Engineer: The target is heme oxygenase from Granulicella pectinivorans.

Target sequence: MRAATMEAHLSIERALALPDSIQTSGDYRDWLGRFFGIYLPLEEVLRGFHEWPSWKIDLDVLGQARALRQDLIALGCDLRTIELAVGDALPRLTRFAEALGALYVLEGSKLGGRMILRELLPRMSSEISGAWMFFEGHGAETGARWADFRGSLDAYCAAEPAELGGVIEGANATFQALHRWMLPLVVEEVA

Starting minibinder: MRRRRLRRLLVKFLRYMAQNLINFIKRVLAAPKRRSASKEHSKELKKKISKIMREIRRFIRRFR

Analyst: The structures and binding changes here all come from computation, not from observation.

Engineer: What does F24H/I25W/V28F do to the binder?

Analyst: It is predicted to bind far more weakly. In the binder's first helix, Phe24 lies against the target's Tyr104, Leu153, Val167, Ile168 and Ala171. His24 keeps only Tyr104, with a hydrogen bond. The bulkier Trp25 and Phe28 reach the target's Ala171 and Cys157, respectively, while binder Arg27 loses its salt bridge to target Asp154. Putting a polar ring in a hydrophobic patch is a plausible cause, though crowding could contribute.

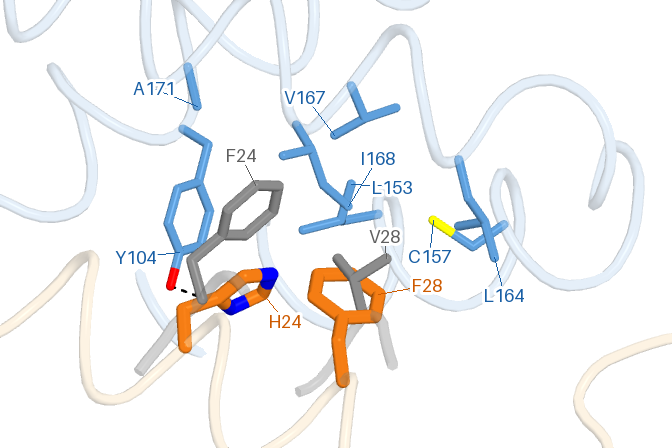
F24H and V28F near the target's Tyr104, Leu164 and Ile168, with old side chains gray, new ones orange and target residues blue. In every panel, a dashed line is a polar contact in that particular model; the text follows the consensus of the predictions, so the two can differ.

Engineer: How about L6E/Y16M/I56V?

Analyst: That variant scores below the parent sequence. Leu6, early in the first helix, rests on the target's Thr24, Trp31 and Met124. Glu6 hydrogen-bonds to target Ser25 but brings a negative charge close to Asp27, which probably costs something. Met16 gives up Tyr16's contacts with the target's Ser109 and Leu111 and picks up Ile116. Position 56, in the second helix, only grazes the target either way.

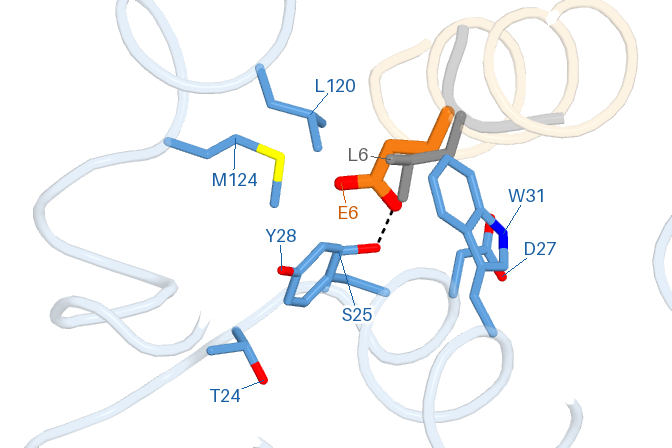
L6E beside the target's Ser25, Asp27, Trp31 and Met124.

Engineer: And L45W on its own?

Analyst: Predicted affinity is essentially unchanged. Leu45, in the second helix, hardly reaches the target's Gly165, and tryptophan settles against it. That extra contact apparently adds little, so the starting sequence remains the parent.

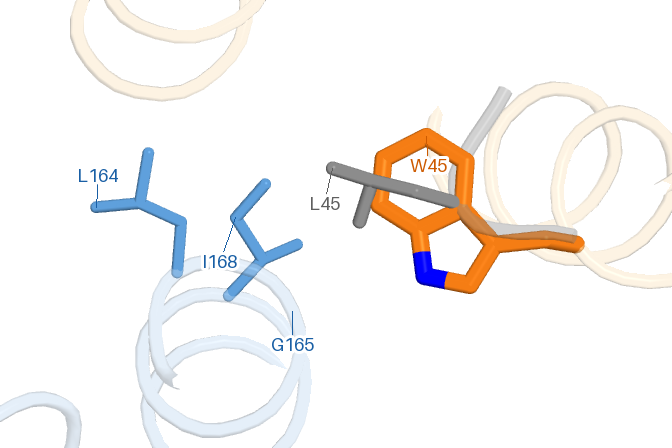
L45W near the target's Leu164, Gly165 and Ile168.

Engineer: What happens with M17Q?

Analyst: It is predicted to impair binding. Both side chains sit midway along the first helix, against the target's Ser109 and Phe175, so the contacts alone don't explain it. Glutamine is similar in length to methionine but polar, and its amide may shed water here without finding a hydrogen-bond partner.

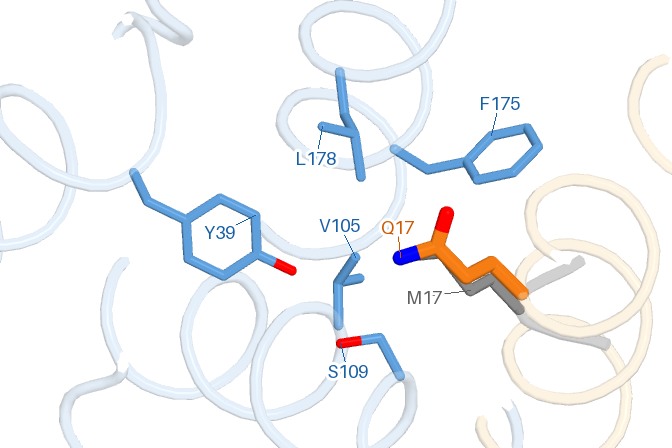
M17Q among the target's Val105, Ser109, Phe175 and Leu178.

Engineer: How does L10A/K12R/I56N fare?

Analyst: It underperforms in silico by a wide margin. Binder Leu10 fills a hydrophobic site formed by the target's Trp31, Phe35, Met182, Leu185 and Val186, whereas alanine only brushes Trp31 and Val186. Arg12 preserves Lys12's salt bridge to target Glu119 but loses its packing on Met115 and Ile116. Asn56 adds a hydrogen bond to target Asn172. I suspect the space left at position 10, although no variant tests that mutation alone.

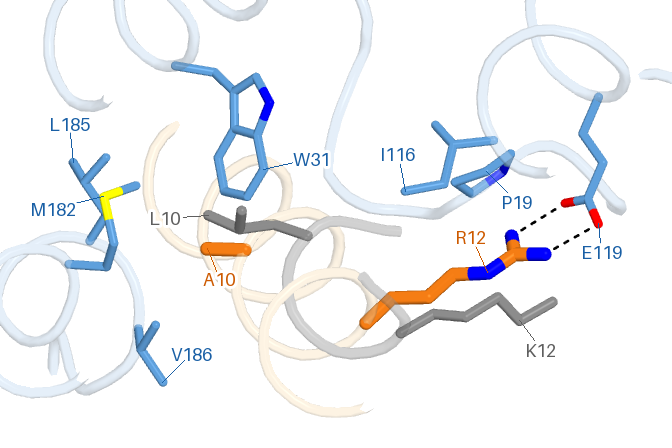
L10A and K12R with the target's Trp31, Ile116, Glu119 and Val186.

Engineer: What about R5D/L6M/L10R?

Analyst: This variant is predicted to bind more tightly and becomes the parent sequence. Binder Arg5 sits close to the target's Arg123, and aspartate turns that like-charge pairing into a salt bridge. Met6 retains Leu6's contacts and extends to the target's Asp27 and Tyr28. Arg10 gives up some of leucine's hydrophobic contacts, but still lies against the target's Trp31 and Leu185 and hydrogen-bonds to the backbone of Asp27 and Leu185. Unlike alanine, it can offer both a long aliphatic stem and a polar tip. Any of these mutations could contribute.

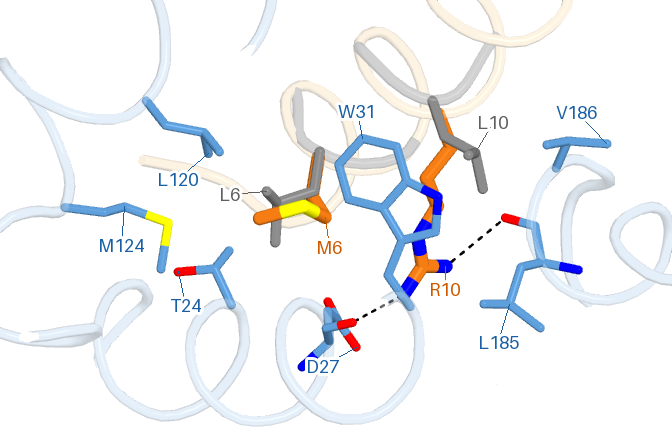
L6M and L10R around the target's Asp27, Trp31, Met124 and Leu185.

Engineer: On that new parent, what does R27E/R34A/K48L give?

Analyst: It scores about level, so the parent sequence stays. Binder Arg27 pairs with the target's Asp154 while sitting near Arg150, and Glu27 pairs with Arg150 instead. In the binder's loop, Ala34 loses Arg34's contact with target Ala158. In the second helix, Leu48 replaces Lys48's salt bridge to target Glu169 with packing on Gly165 and Glu169. Gains and losses may cancel, or each may be small.

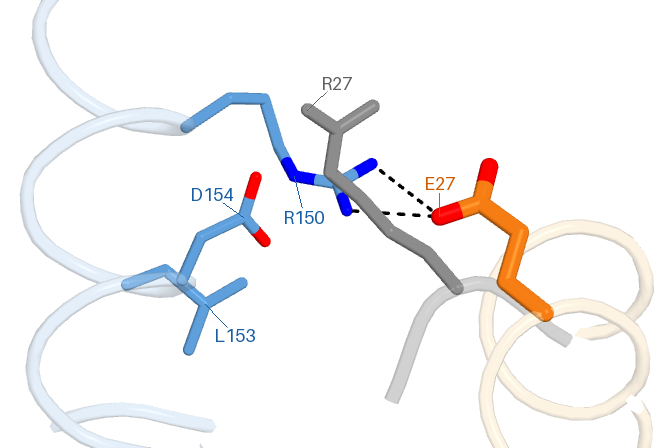
R27E near the target's Arg150, Leu153 and Asp154.

Engineer: And L9Q/A18Y/R27K?

Analyst: Predicted affinity is much lower. Binder Leu9 nestles among the target's Trp31, Ile116, Glu119 and Leu120. Gln9 hydrogen-bonds to Glu119 but loses Leu120, and it puts an amide in largely nonpolar surroundings. Tyr18 stays on target Phe175, as alanine does, and hydrogen-bonds to His179, while binder Phe59 loses Phe175. Lys27 keeps the salt bridge to target Asp154. Either polarity at position 9 or bulk at 18 could outweigh the new hydrogen bonds.

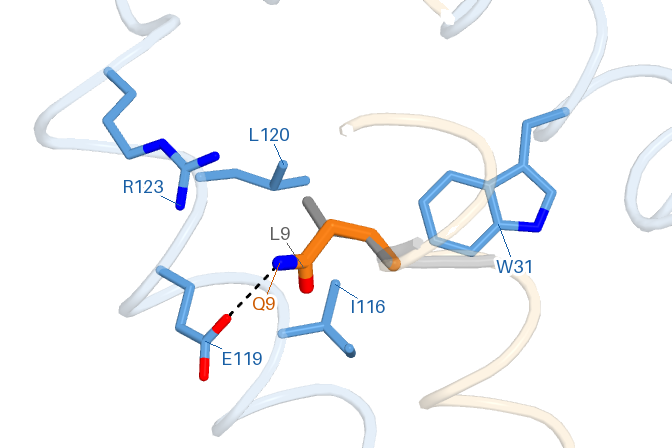
L9Q among the target's Trp31, Ile116, Glu119 and Leu120.

Engineer: Does R62S matter?

Analyst: It makes no appreciable difference to predicted binding. At the end of the second helix, neither arginine nor serine holds a steady contact with the target in this comparison, which probably explains the tolerance.

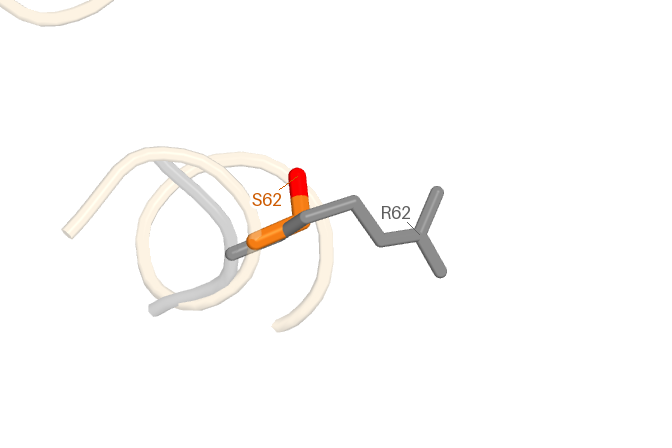
R62S, with no target residue close enough to be drawn.

Engineer: What does I52T do?

Analyst: It outperforms the parent sequence in silico and is carried forward. Ile52, in the second helix, touches the target's Asn172, and the smaller threonine touches both Asn172 and Ile168. Nearby, binder Leu45 gains contact with target Leu164, and Lys48 with Gly165, though the first helix loses some contacts. Threonine may let the second helix settle closer, and its hydroxyl may suit a polar neighbor, although it shows no hydrogen bond to the target.

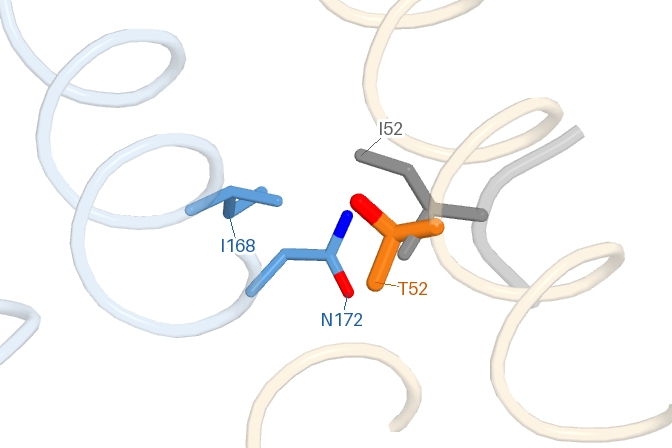
I52T beside the target's Ile168 and Asn172.

Engineer: With Thr52 in place, how does R2S/M17A/I56V compare?

Analyst: The variant scores about the same as the parent sequence. Binder Met17 now contacts the target's Val105, Ser109, Phe175 and Leu178, and alanine retains only Phe175, though binder Leu14 picks up Leu178. Positions 2 and 56 skim the target before and after. This suggests that glutamine's problem at position 17 is polarity, since so much bulk can go with little net effect.

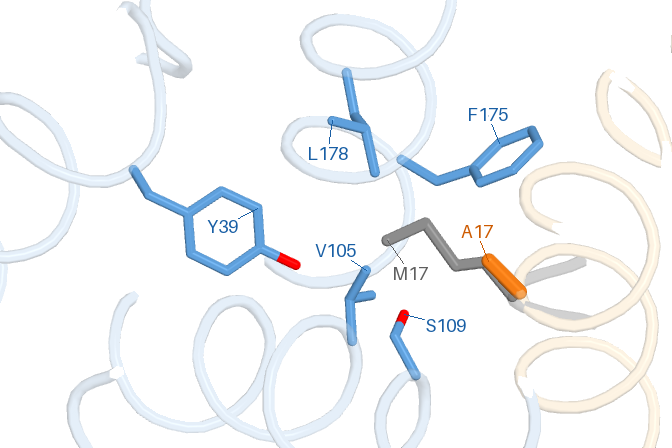
M17A near the target's Val105, Ser109, Phe175 and Leu178.

Engineer: And V11I/M17I/I56V?

Analyst: Predicted binding holds steady, and the parent sequence is retained. Ile11 rests on the target's Val186 just as valine does. Ile17 keeps methionine's contacts except target Leu178, and Val56 remains marginal. These conservative swaps fit the idea that position 17 accepts various nonpolar shapes.

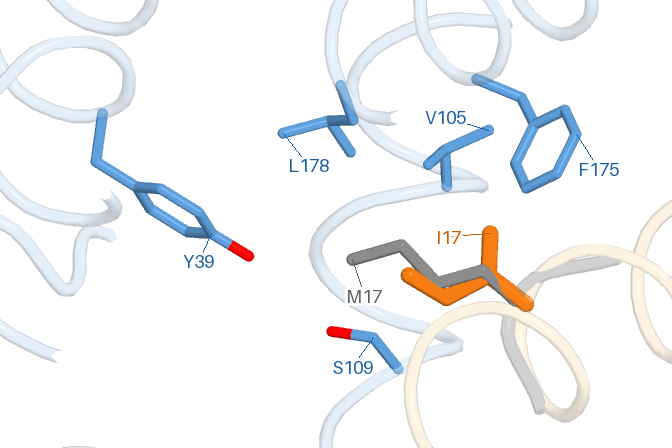
M17I with the target's Val105, Ser109, Phe175 and Leu178.

Engineer: What is the outcome for R2S/F13W/Y16V?

Analyst: It is predicted to bind more weakly. Binder Phe13 occupies a pocket lined by the target's Phe35, Ser109, Gly112, Gly113, Ile116, Phe134 and Phe135. Tryptophan reaches Trp31 and Tyr39 but loses both glycines, Phe134 and Phe135, perhaps because the larger ring cannot sit the same way. Val16 keeps target Gly112 but loses Tyr16's packing on Met115 and Ile116. Ser2 hardly touches the target and also occurs in a neutral variant, so positions 13 and 16 are the likelier causes.

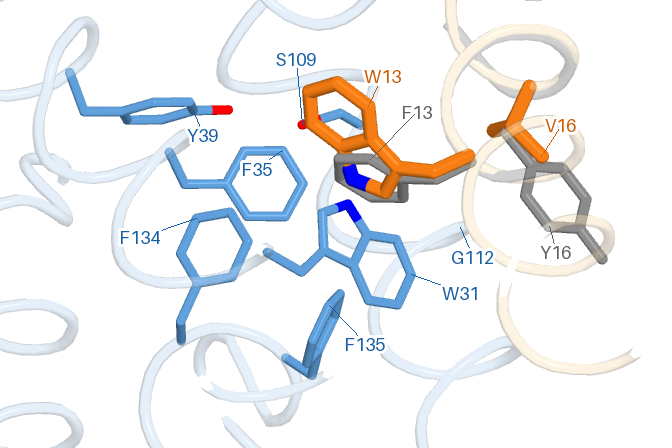
F13W and Y16V near the target's Phe35, Tyr39, Gly112 and Phe134.

Engineer: How about K48Y?

Analyst: It scores below the parent sequence. Tyrosine lies against the target's Glu169 but loses lysine's salt bridge to it and the contact with Gly165. The lost charge may be only part of the reason, because the variant containing Leu48 also lacks that bridge and scores level with its parent. The bulky ring may fit poorly as well.

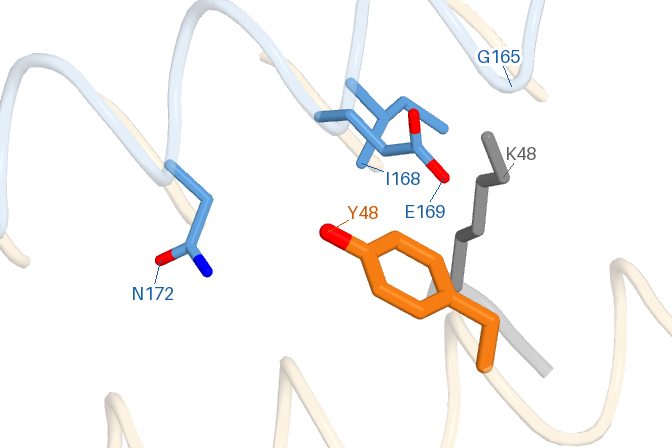
K48Y beside the target's Gly165 and Glu169.

Engineer: And F13Y/A37E/F63W?

Analyst: Predicted affinity is about equal to the parent's. Tyr13 preserves phenylalanine's pocket contacts, adds target Trp31 and hydrogen-bonds to Ser109, so a hydroxyl seems to fit. Loop position 37 has no lasting target contact with either side chain. Near the binder's C-terminus, Phe63 rests on the target's His179 and Val186, while Trp63 hydrogen-bonds to His179 and packs against Leu183, Val186 and Val187. These additions bring no net gain, and the variant is not kept.

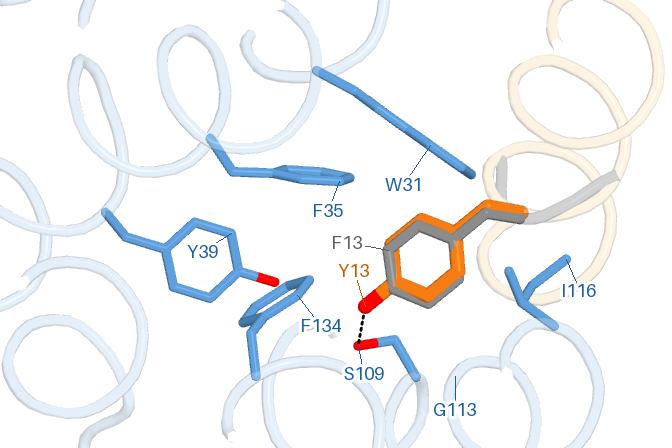
F13Y among the target's Phe35, Ser109, Ile116 and Phe134.

Engineer: Which design is best overall?

Analyst: The one carrying R5D/L6M/L10R/I52T, which scores above the starting design and has a confidently predicted interface.

Final sequence: MRRRDMRRLRVKFLRYMAQNLINFIKRVLAAPKRRSASKEHSKELKKKISKTMREIRRFIRRFR

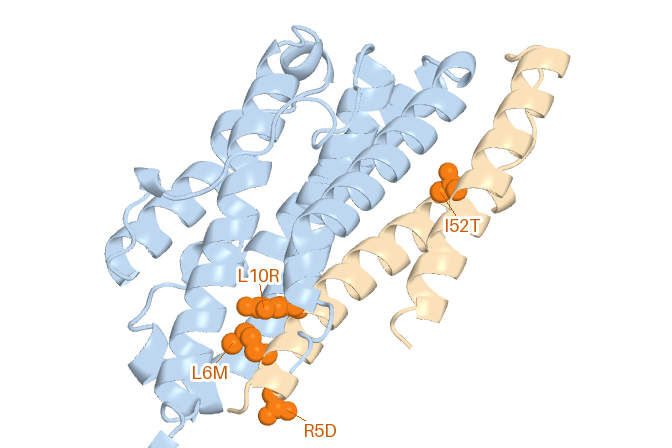
The whole final complex, with the target pale blue, the binder pale orange and side chains that differ from the start as orange spheres.

Engineer: What does this target want from a binder?

Analyst: The predictions favor a long first helix with a mostly nonpolar face, though much of the evidence comes from combined mutations. On the binder, that means methionine or leucine at 6, leucine at 9, phenylalanine or tyrosine at 13, a nonpolar residue at 17 and phenylalanine at 24, probably with tyrosine retained at 16. Position 10 seems to need enough length to cover the target's Trp31, and arginine can also reach the target's backbone.

Around that face, the predictions favor complementary charges, with binder Asp5 opposite target Arg123 and binder Lys12 opposite target Glu119. On the second helix, they prefer threonine to isoleucine at 52, and lysine to tyrosine at 48.

They argue against glutamine at 17 and, less directly, an acid at 6, polar replacements at 9 or 24, alanine at 10 and tryptophan at 13. Extra hydrogen bonds do not appear to rescue a poorly fitted hydrophobic face, and added bulk at peripheral positions such as 45 brings no predicted gain.